# Variants of a nanobody against a YokE-like PH domain-containing protein

The target was a YokE-like PH domain-containing protein.

Target sequence: MAEPEFSARGVRIERWPRSLTRAGQVLIQDGRLALLTSYGRVIDSAPLRAVRTAKPWFAGSGSAVATVNGIRYRLTMGQPGRRPDATALAGRFMDTVSRASHTKT

Starting nanobody: EVQLVESGGGLVQPGGSLTLSCAASGSDFLVLSMAWYRQAPGKKRELVAGISFFGRTEYMDSVKGRFTISRDNAKNSVYLQMNSLRAEDTAVYYCAYGALISYPNRHYWGQGTLVTVSS

Predicted structure:
């Protein structure tokens, strides 16, 4: 079975200004990103090369900003004290997206 | 907890067709990848076909063109359409799901369904 390029559960997904999923999921597989509700419904999805990421100005939060189909989402992987790997997960997410933006066919 | 139930196995003549199905039940998980494996007596379990969350498929060489994997994400179900069956396709077929509960992903297996291809 093929493993995804990235997957995480328990991700807080915030869409400006008011949409919030407290325990959502993030999946990168087959060169595509999906943001999912806790029940697995697709919130948004796009080819990974069309996704933009940025680190929030507040470093160390375990968060990433992702722009998907023109919509900005804040993805919080957890707090480092409660989820020790949260900062690493956010970094791996952003790295995975960045590698795809540098690969063009 | 995830439970998998396979169905659709049976006895069929060479050149015949069968459709296998497998449904996952449970909550609090995301099904990422689905696959069919098979195991003939005295042999190792082998990957027959796989399908990703977004629908990308893979097949072992000997079944390409004869078998088709598909999935229904709303039902958490995977299907294997088997056409032009041969004696060497005789095996117990297992569905397998990769499910996201936490990182890393967990893998779940069905109990298996027997497919016998014989005259």
């Amino acid at each position: 079975m093929a493993e995804p390029e990235f997957s995480a559960r328990g991700v807080r997904i915030e869409r400006w200004p008011r949409s919030l999923t407290r325990a959502g999921q993030v999946l990168i597989q087959d060169g595509r990103l999906a943001l999912l509700t806790s029940y697995g419904r697709v919130i948004d999805s796009a080819p990974l090369r069309a996704v933009r990421t940025a680190k929030p100005w507040f470093a160390g939060s375990g968060s990433a900003v992702a722009t998907v189909n023109g919509i900005r989402y804040r993805l919080t992987m957890g707090q480092p004290g409660r989820r020790p790997d949260a900062t690493a997960l956010a970094g791996r997410f952003m790295d995975t997206v960045s590698r795809a933006s540098h690969t063009k066919t | 907890e995830v439970q998998l139930v396979e169905s659709g196995g049976g006895l069929v003549q060479p050149g015949g067709s069968l459709t296998l199905s497998c449904a996952a039940s449970g909550s609090d998980f995301l099904v990422l990848s689905m696959a069919w494996y098979r195991q003939a007596p005295g042999k190792k379990r082998e990957l027959v076909a796989g399908i990703s969350f977004f629908g990308r498929t893979e097949y072992m060489d000997s079944v390409k063109g004869r078998f088709t994997i598909s999935r229904d994400n709303a039902k958490n179900s995977v299907y294997l359409q088997m056409n032009s069956l041969r004696a060497e396709d005789t095996a117990v077929y297992y569905c397998a799901y990769g499910a996201l509960i936490s990182y890393p992903n967990r893998h779940y297996w069905g109990q298996g369904t027997l497919v016998t291809v014989s005259s």

All structures and binding effects described here came from computation, and none was measured.

## 1. S33Q+R56L+Y97N

In the starting nanobody, the first incumbent, S33 in CDR1 lay against target M1 and hydrogen-bonded to Q29 and the A2 backbone. R56 in CDR2 formed a salt bridge with target D30, and Y97 in CDR3 grazed target M1.

The candidate was predicted to bind more weakly and was discarded. It could not be placed reliably, so the cause was uncertain, although glutamine may have been too long to reproduce serine's bonds.

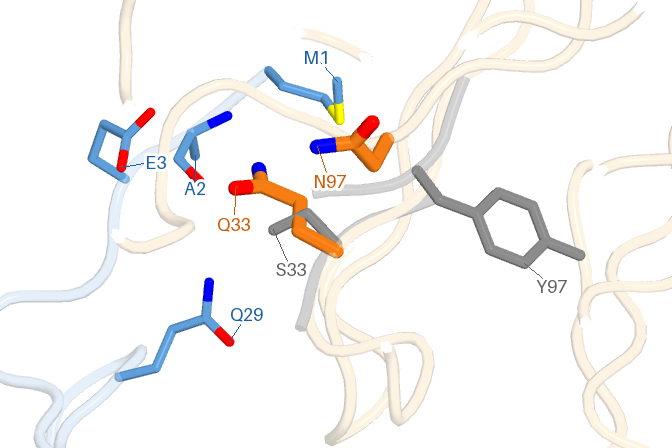
S33Q and Y97N laid onto the incumbent's pose near target M1, A2, E3 and Q29, with old side chains gray, new ones orange and target residues blue. Only one of the repeated predictions is pictured each time, with dashes for its possible hydrogen bonds; the discussion ignores those that don't recur across predictions.

## 2. I101V+Y103N+H107N

All three changes lay in CDR3. The I101 backbone bonded to target R9, Y103 bonded to and rested on target R92, and H107 contacted target M1 and E3.

Predicted affinity was essentially unchanged, and the incumbent stayed. V101 met target P4, while neither asparagine held a lasting contact. The original side chains seemed dispensable, though new contacts, including binder F53 with target V42, may have compensated.

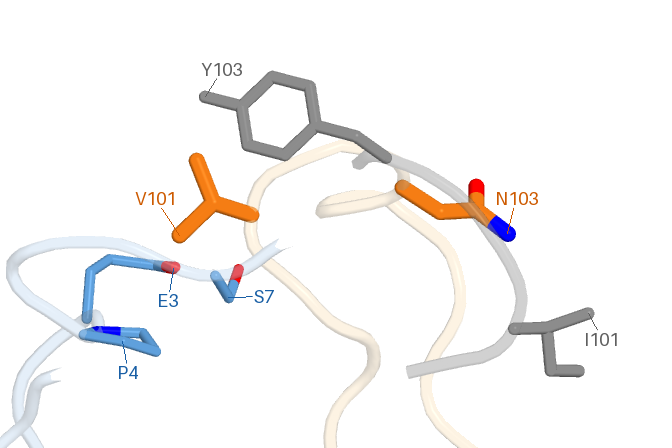
I101V and Y103N near target E3, P4 and S7, with the old binder laid onto the new pose.

## 3. A35I+S52Q+H107S

A35 in CDR1 and H107 both touched target M1, with H107 also bonding to E3. S52 in CDR2 lay against target Q29 and hydrogen-bonded to D30.

This candidate ranked worse and was dropped. No dependable pose emerged. Since H107 had already been replaced without evident cost, suspicion fell on glutamine at 52 or on isoleucine crowding the target's N-terminus.

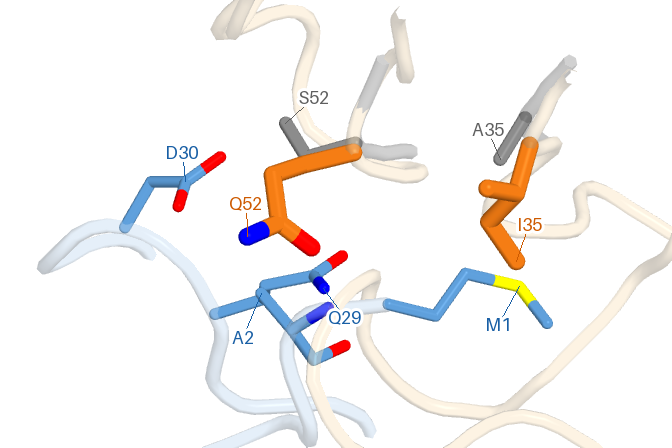
S52Q and A35I laid onto the incumbent's pose near target M1, A2, Q29 and D30.

## 4. D28I+S52K

D28 in CDR1 made a backbone hydrogen bond to target R9, and S52 engaged target Q29 and D30.

The candidate ranked about level with the incumbent, which was retained. In a shifted pose, I28 had no persistent contact, K52 lay along target Q29 and D30, and binder L32 and S33 lost contacts. A positive charge beside the target's aspartate may have offset these losses.

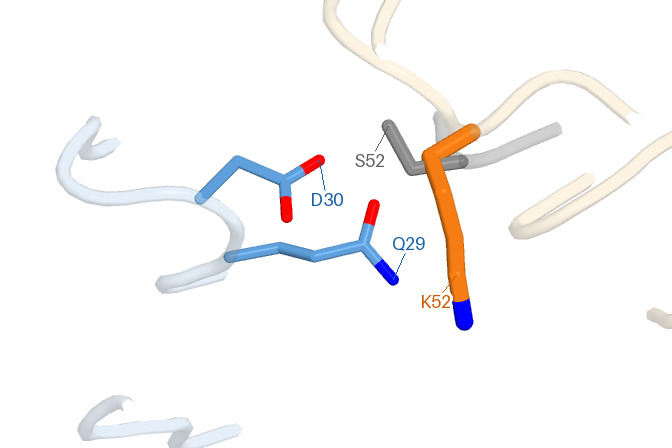
S52K beside target Q29 and D30.

## 5. D28S+S33D+Y97H

Binder D28 bonded through its backbone to target R9, S33 engaged target M1, A2 and Q29, and Y97 only brushed M1.

Predicted binding was weaker, so the incumbent stood. The binding mode was unresolved. Aspartate at 33 may have been repelled by nearby target E3, or losing Y97 may have unsettled the base of CDR3.

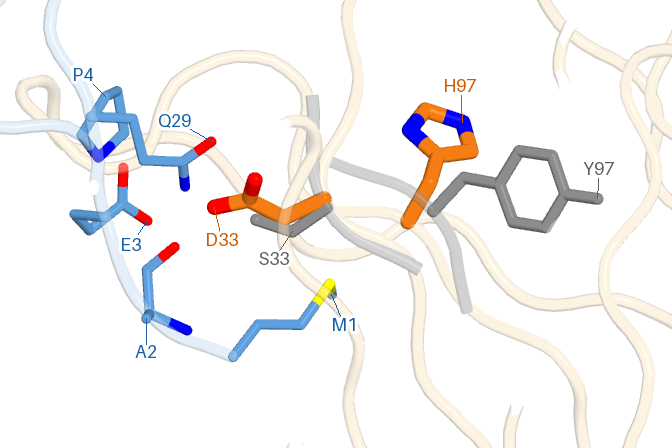
S33D and Y97H laid onto the incumbent's pose near target M1, A2, E3, P4 and Q29.

## 6. R56N+I101L

Binder R56 paired its charge with target D30, and the I101 backbone bonded to target R9.

The changes left predicted binding about the same and were not kept. N56 hydrogen-bonded to target D30, and L101 preserved the bond to R9. A neutral donor apparently sufficed in place of the salt bridge, and a backbone bond need not depend on the side chain.

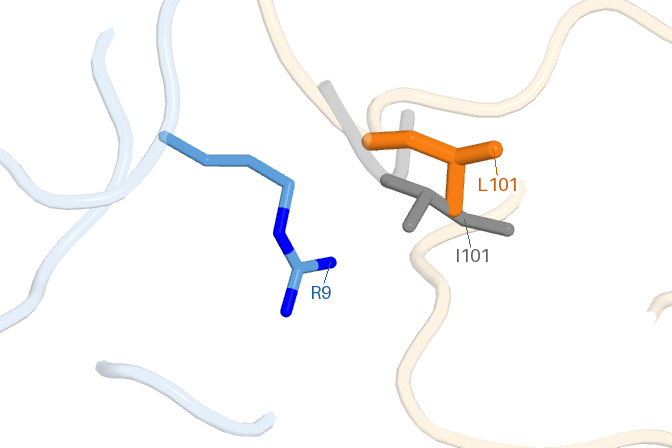
I101L beside target R9.

## 7. F54Y+Y97N+L100D

F54 in CDR2 covered target strand residues Q29, R32 and A34. In CDR3, Y97 grazed target M1, and L100 lay across the target strand from S7 to R9.

Predicted affinity decreased, and the candidate was rejected. No trustworthy pose was available, but burying a charge where leucine had covered the strand was a plausible cost.

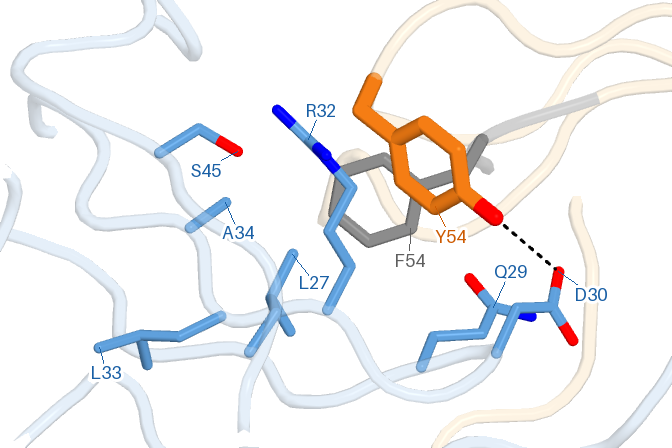
F54Y among target L27, Q29, R32 and A34.

## 8. L30I+S33T+Y97F

L30 in CDR1 rested on target Q25 and L36, S33 contacted target M1, A2 and Q29, and Y97 lay just within reach of M1.

Although chemically conservative, the combination was predicted to diminish binding and was set aside. Its placement was uncertain. Branching near the CDR1 backbone or loss of the tyrosine hydroxyl could have been responsible.

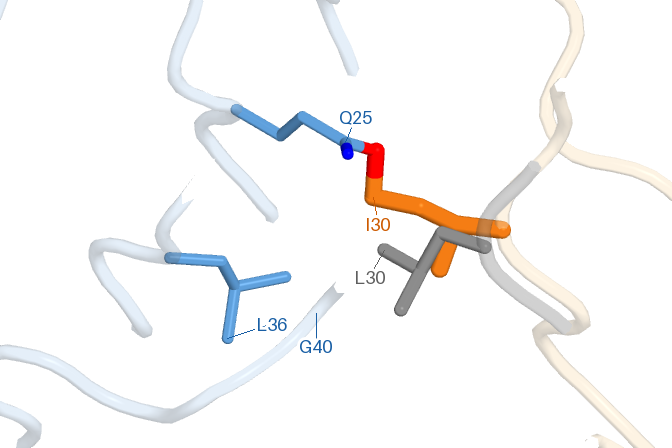
L30I near target Q25, L36 and G40.

## 9. L32S+G98I+I101E

L32 in CDR1 sat against target P4 and L27. In CDR3, G98 scarcely reached target M1, and the I101 backbone bonded to target R9.

The candidate ranked about the same, leaving the incumbent in place. Without a reliable pose, contacts could not explain the result, and opposing effects could not be excluded.

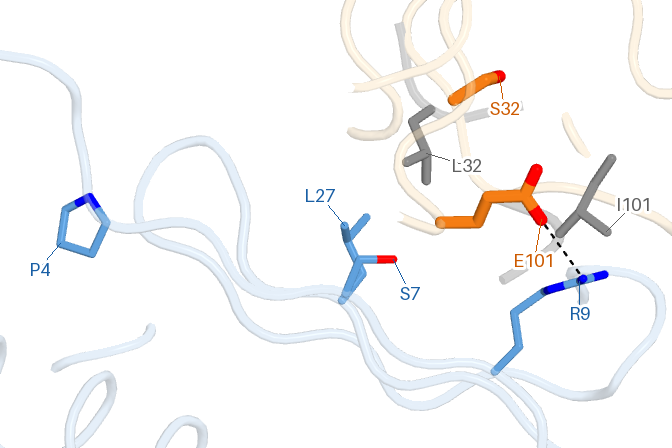
L32S and I101E near target P4, S7, R9 and L27.

## 10. F54W+Y97F+H107E

Binder F54 lay on target Q29, R32 and A34, Y97 skimmed target M1, and H107 touched M1 and bonded to target E3.

Weaker binding was predicted, and the incumbent remained. The complex could not be modelled with confidence. Glutamate may have repelled target E3, or tryptophan may have fitted poorly. Every candidate that replaced Y97 had also ranked worse, though none changed it alone.

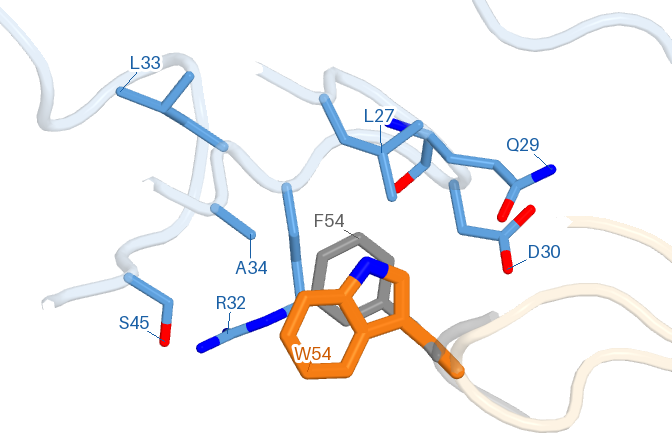
F54W among target L27, Q29, R32 and A34.

## 11. S52L+I101Y+Y103G

Binder S52 contacted target Q29 and D30, I101 bonded through its backbone to target R9, and Y103 engaged target R92.

This combination ranked worse and was not carried forward. No firm pose showed why, although glycine may have made CDR3 too flexible to present its backbone to the target.

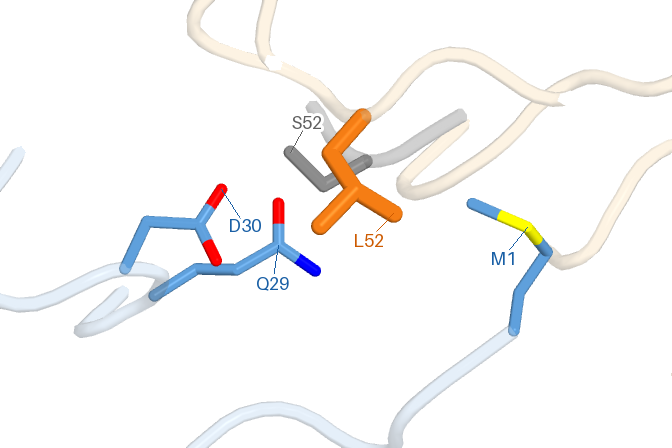
S52L near target M1, Q29 and D30.

## 12. S52T+G98L

Binder S52 lay against target Q29 and bonded to D30, whereas G98, lacking a side chain, hardly touched target M1.

The candidate was predicted to bind far more tightly and became the incumbent. T52 kept the bond to target D30, and L98 packed against target M1 and E3. Binder S33 and F53 lost hydrogen bonds to target Q29, as did Y103 to target R92. Leucine probably filled space beside the target's N-terminal segment, although its effect was not isolated.

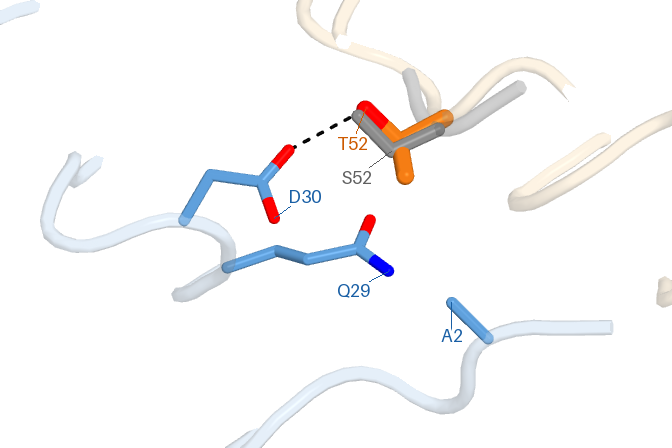
S52T near target A2, Q29 and D30.

## 13. L32I+S33N+T52S

In the new incumbent, L32 touched target P4 and L27, S33 engaged target M1 and the A2 backbone, and T52 contacted target Q29 and D30.

Predicted affinity increased, and all three changes were kept. I32 retained leucine's partners, S52 bonded to target D30, and both N33 and the F53 backbone bonded to target Q29. These restored bonds may have helped, even as L98 lost contact with target M1. Threonine proved unnecessary, pointing to L98 as the likelier source of the preceding gain.

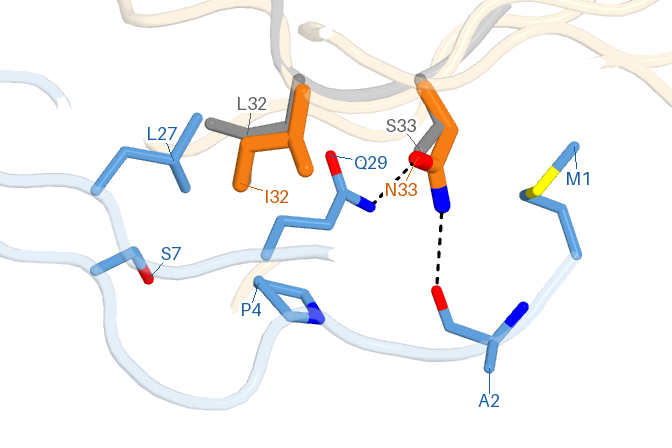
L32I and S33N near target M1, A2, P4, L27 and Q29.

## 14. I51V+S52Q+R56Y

Within CDR2, I51 brushed target M1, S52 hydrogen-bonded to target D30, and R56 lay against that same aspartate.

Predicted binding was much weaker, and the incumbent held. V51 made no stable contact, Q52 rested on target Q29 without bonding to D30, and Y56 lay against D30. Framework residue E58 lost its hold on target M1. Removing both a hydrogen bond and a positive charge near target D30 may have left it poorly compensated.

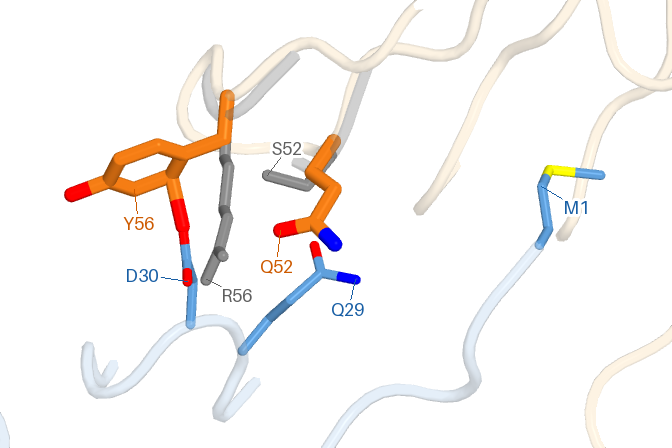
S52Q and R56Y near target M1, Q29 and D30.

## 15. L100F+I101F+N105P

In CDR3, L100 covered target S7, A8 and R9, the I101 backbone bonded to R9, and N105 hydrogen-bonded to target E3 and S7.

The changes were predicted to diminish binding greatly and were rejected. Both phenylalanines maintained the strand contacts, but P105 only grazed target S7, and binder L98 parted from target E3. Proline was the likeliest cause, since it cannot donate hydrogen bonds and constrains the loop.

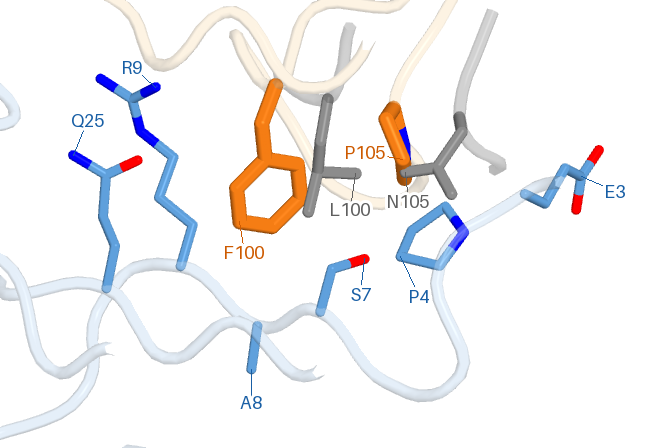
L100F and N105P near target E3, S7, A8 and R9.

## 16. D28W+N33S+S52F

The binder's D28 backbone bonded to target R9, N33 contacted target M1, A2 and Q29, and S52 bonded to target D30.

Predicted binding was stronger, making this candidate the incumbent. W28 reached target loop residues Y39 and G40, F52 lay on target Q29, and S33 kept only the Q29 bond. Binder A35 and Y103 gained contact with target M1 and P84, respectively. The added aromatic packing plausibly outweighed the lost hydrogen bonds.

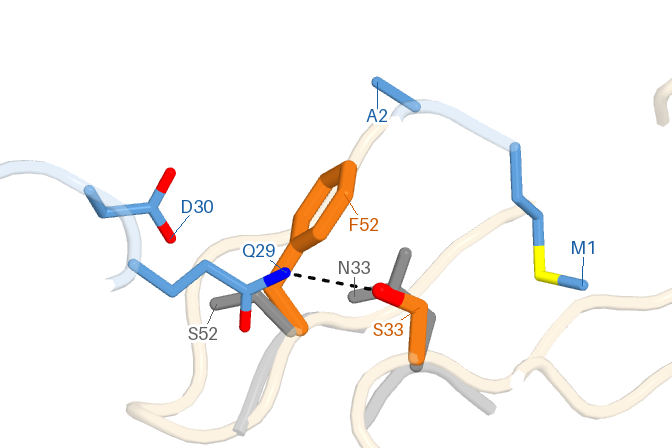
N33S and S52F near target M1, A2, Q29 and D30.

## 17. F52S+Y103N

Binder F52 rested on target Q29, while Y103 now touched target A8, R9 and P84 and bonded to the R9 backbone.

Predicted affinity hardly moved, and the incumbent was kept. S52 regained the bond to target D30, N103 merely brushed target D85, and binder N105 lost its bond to target E3. Recovered polar contacts may have balanced the lost packing.

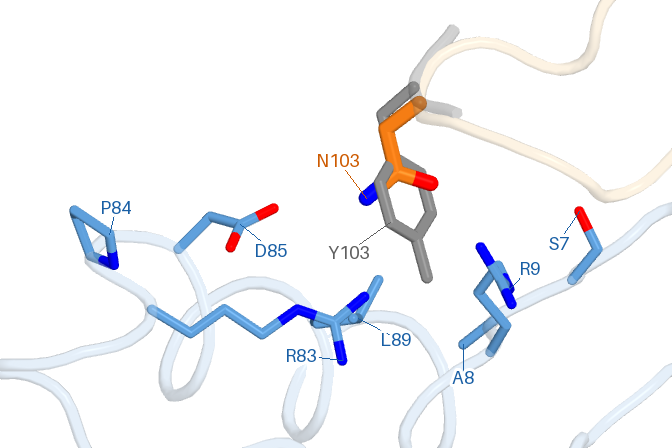
Y103N near target A8, R9, P84 and D85.

## 18. W28D+I32V+N105I

Binder W28 lay on target Y39 and G40, I32 touched target P4 and L27, and N105 bonded to target E3 and S7.

The candidate was predicted to bind more weakly and was discarded. D28 recovered the backbone bond to target R9, V32 kept isoleucine's partners, and I105 met target E3 and P4 without hydrogen bonding. Losing the tryptophan packing, the asparagine bonds or both probably accounted for the decline.

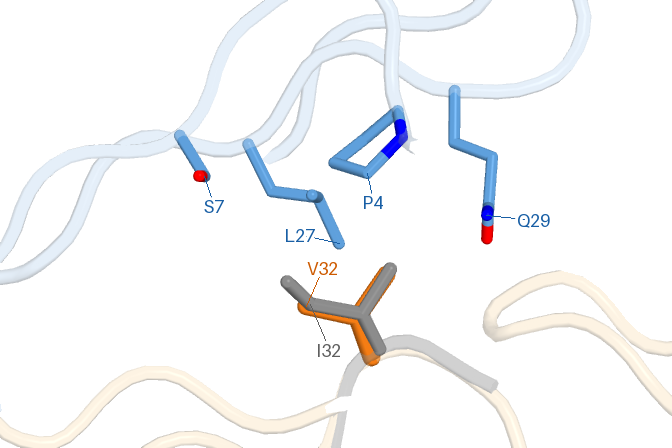
I32V near target P4, S7, L27 and Q29.

## The best design and what the predictions favored

Candidate 16 was the best overall. It carried D28W+L32I+S52F+G98L relative to the start, ranked far better than that design, and had a confidently modelled interface.

Final sequence: EVQLVESGGGLVQPGGSLTLSCAASGSWFLVISMAWYRQAPGKKRELVAGIFFFGRTEYMDSVKGRFTISRDNAKNSVYLQMNSLRAEDTAVYYCAYLALISYPNRHYWGQGTLVTVSS

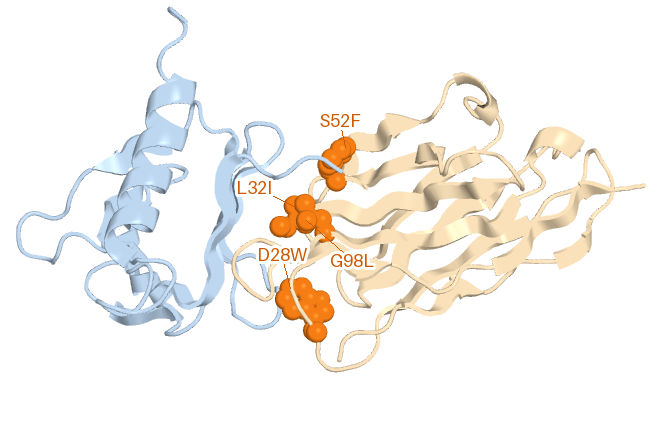
The whole final complex, with the target pale blue, the binder pale orange and side chains differing from the start as orange spheres.

The predictions favored hydrophobic cover over the target's strands, supplied by binder L30, I32, F53, F54 and L100. They also favored leucine at 98, beside the target's N-terminal segment, and tryptophan at 28, against target Y39 and G40. Because changes always came in groups, these assignments remained inferences.

The preferred polar side chains were serine or asparagine at binder position 33, facing target Q29, and asparagine at 105, facing target E3 and S7. Arginine or asparagine at 56 suited target D30. Position 52 accepted serine, threonine or phenylalanine, position 101 contributed mainly its backbone, and positions 103 and 107 tolerated asparagine.

The predictions disfavored combinations that replaced binder Y97, put proline or isoleucine at 105, placed glutamine at 52, or introduced an acidic side chain at 33, 100 or 107.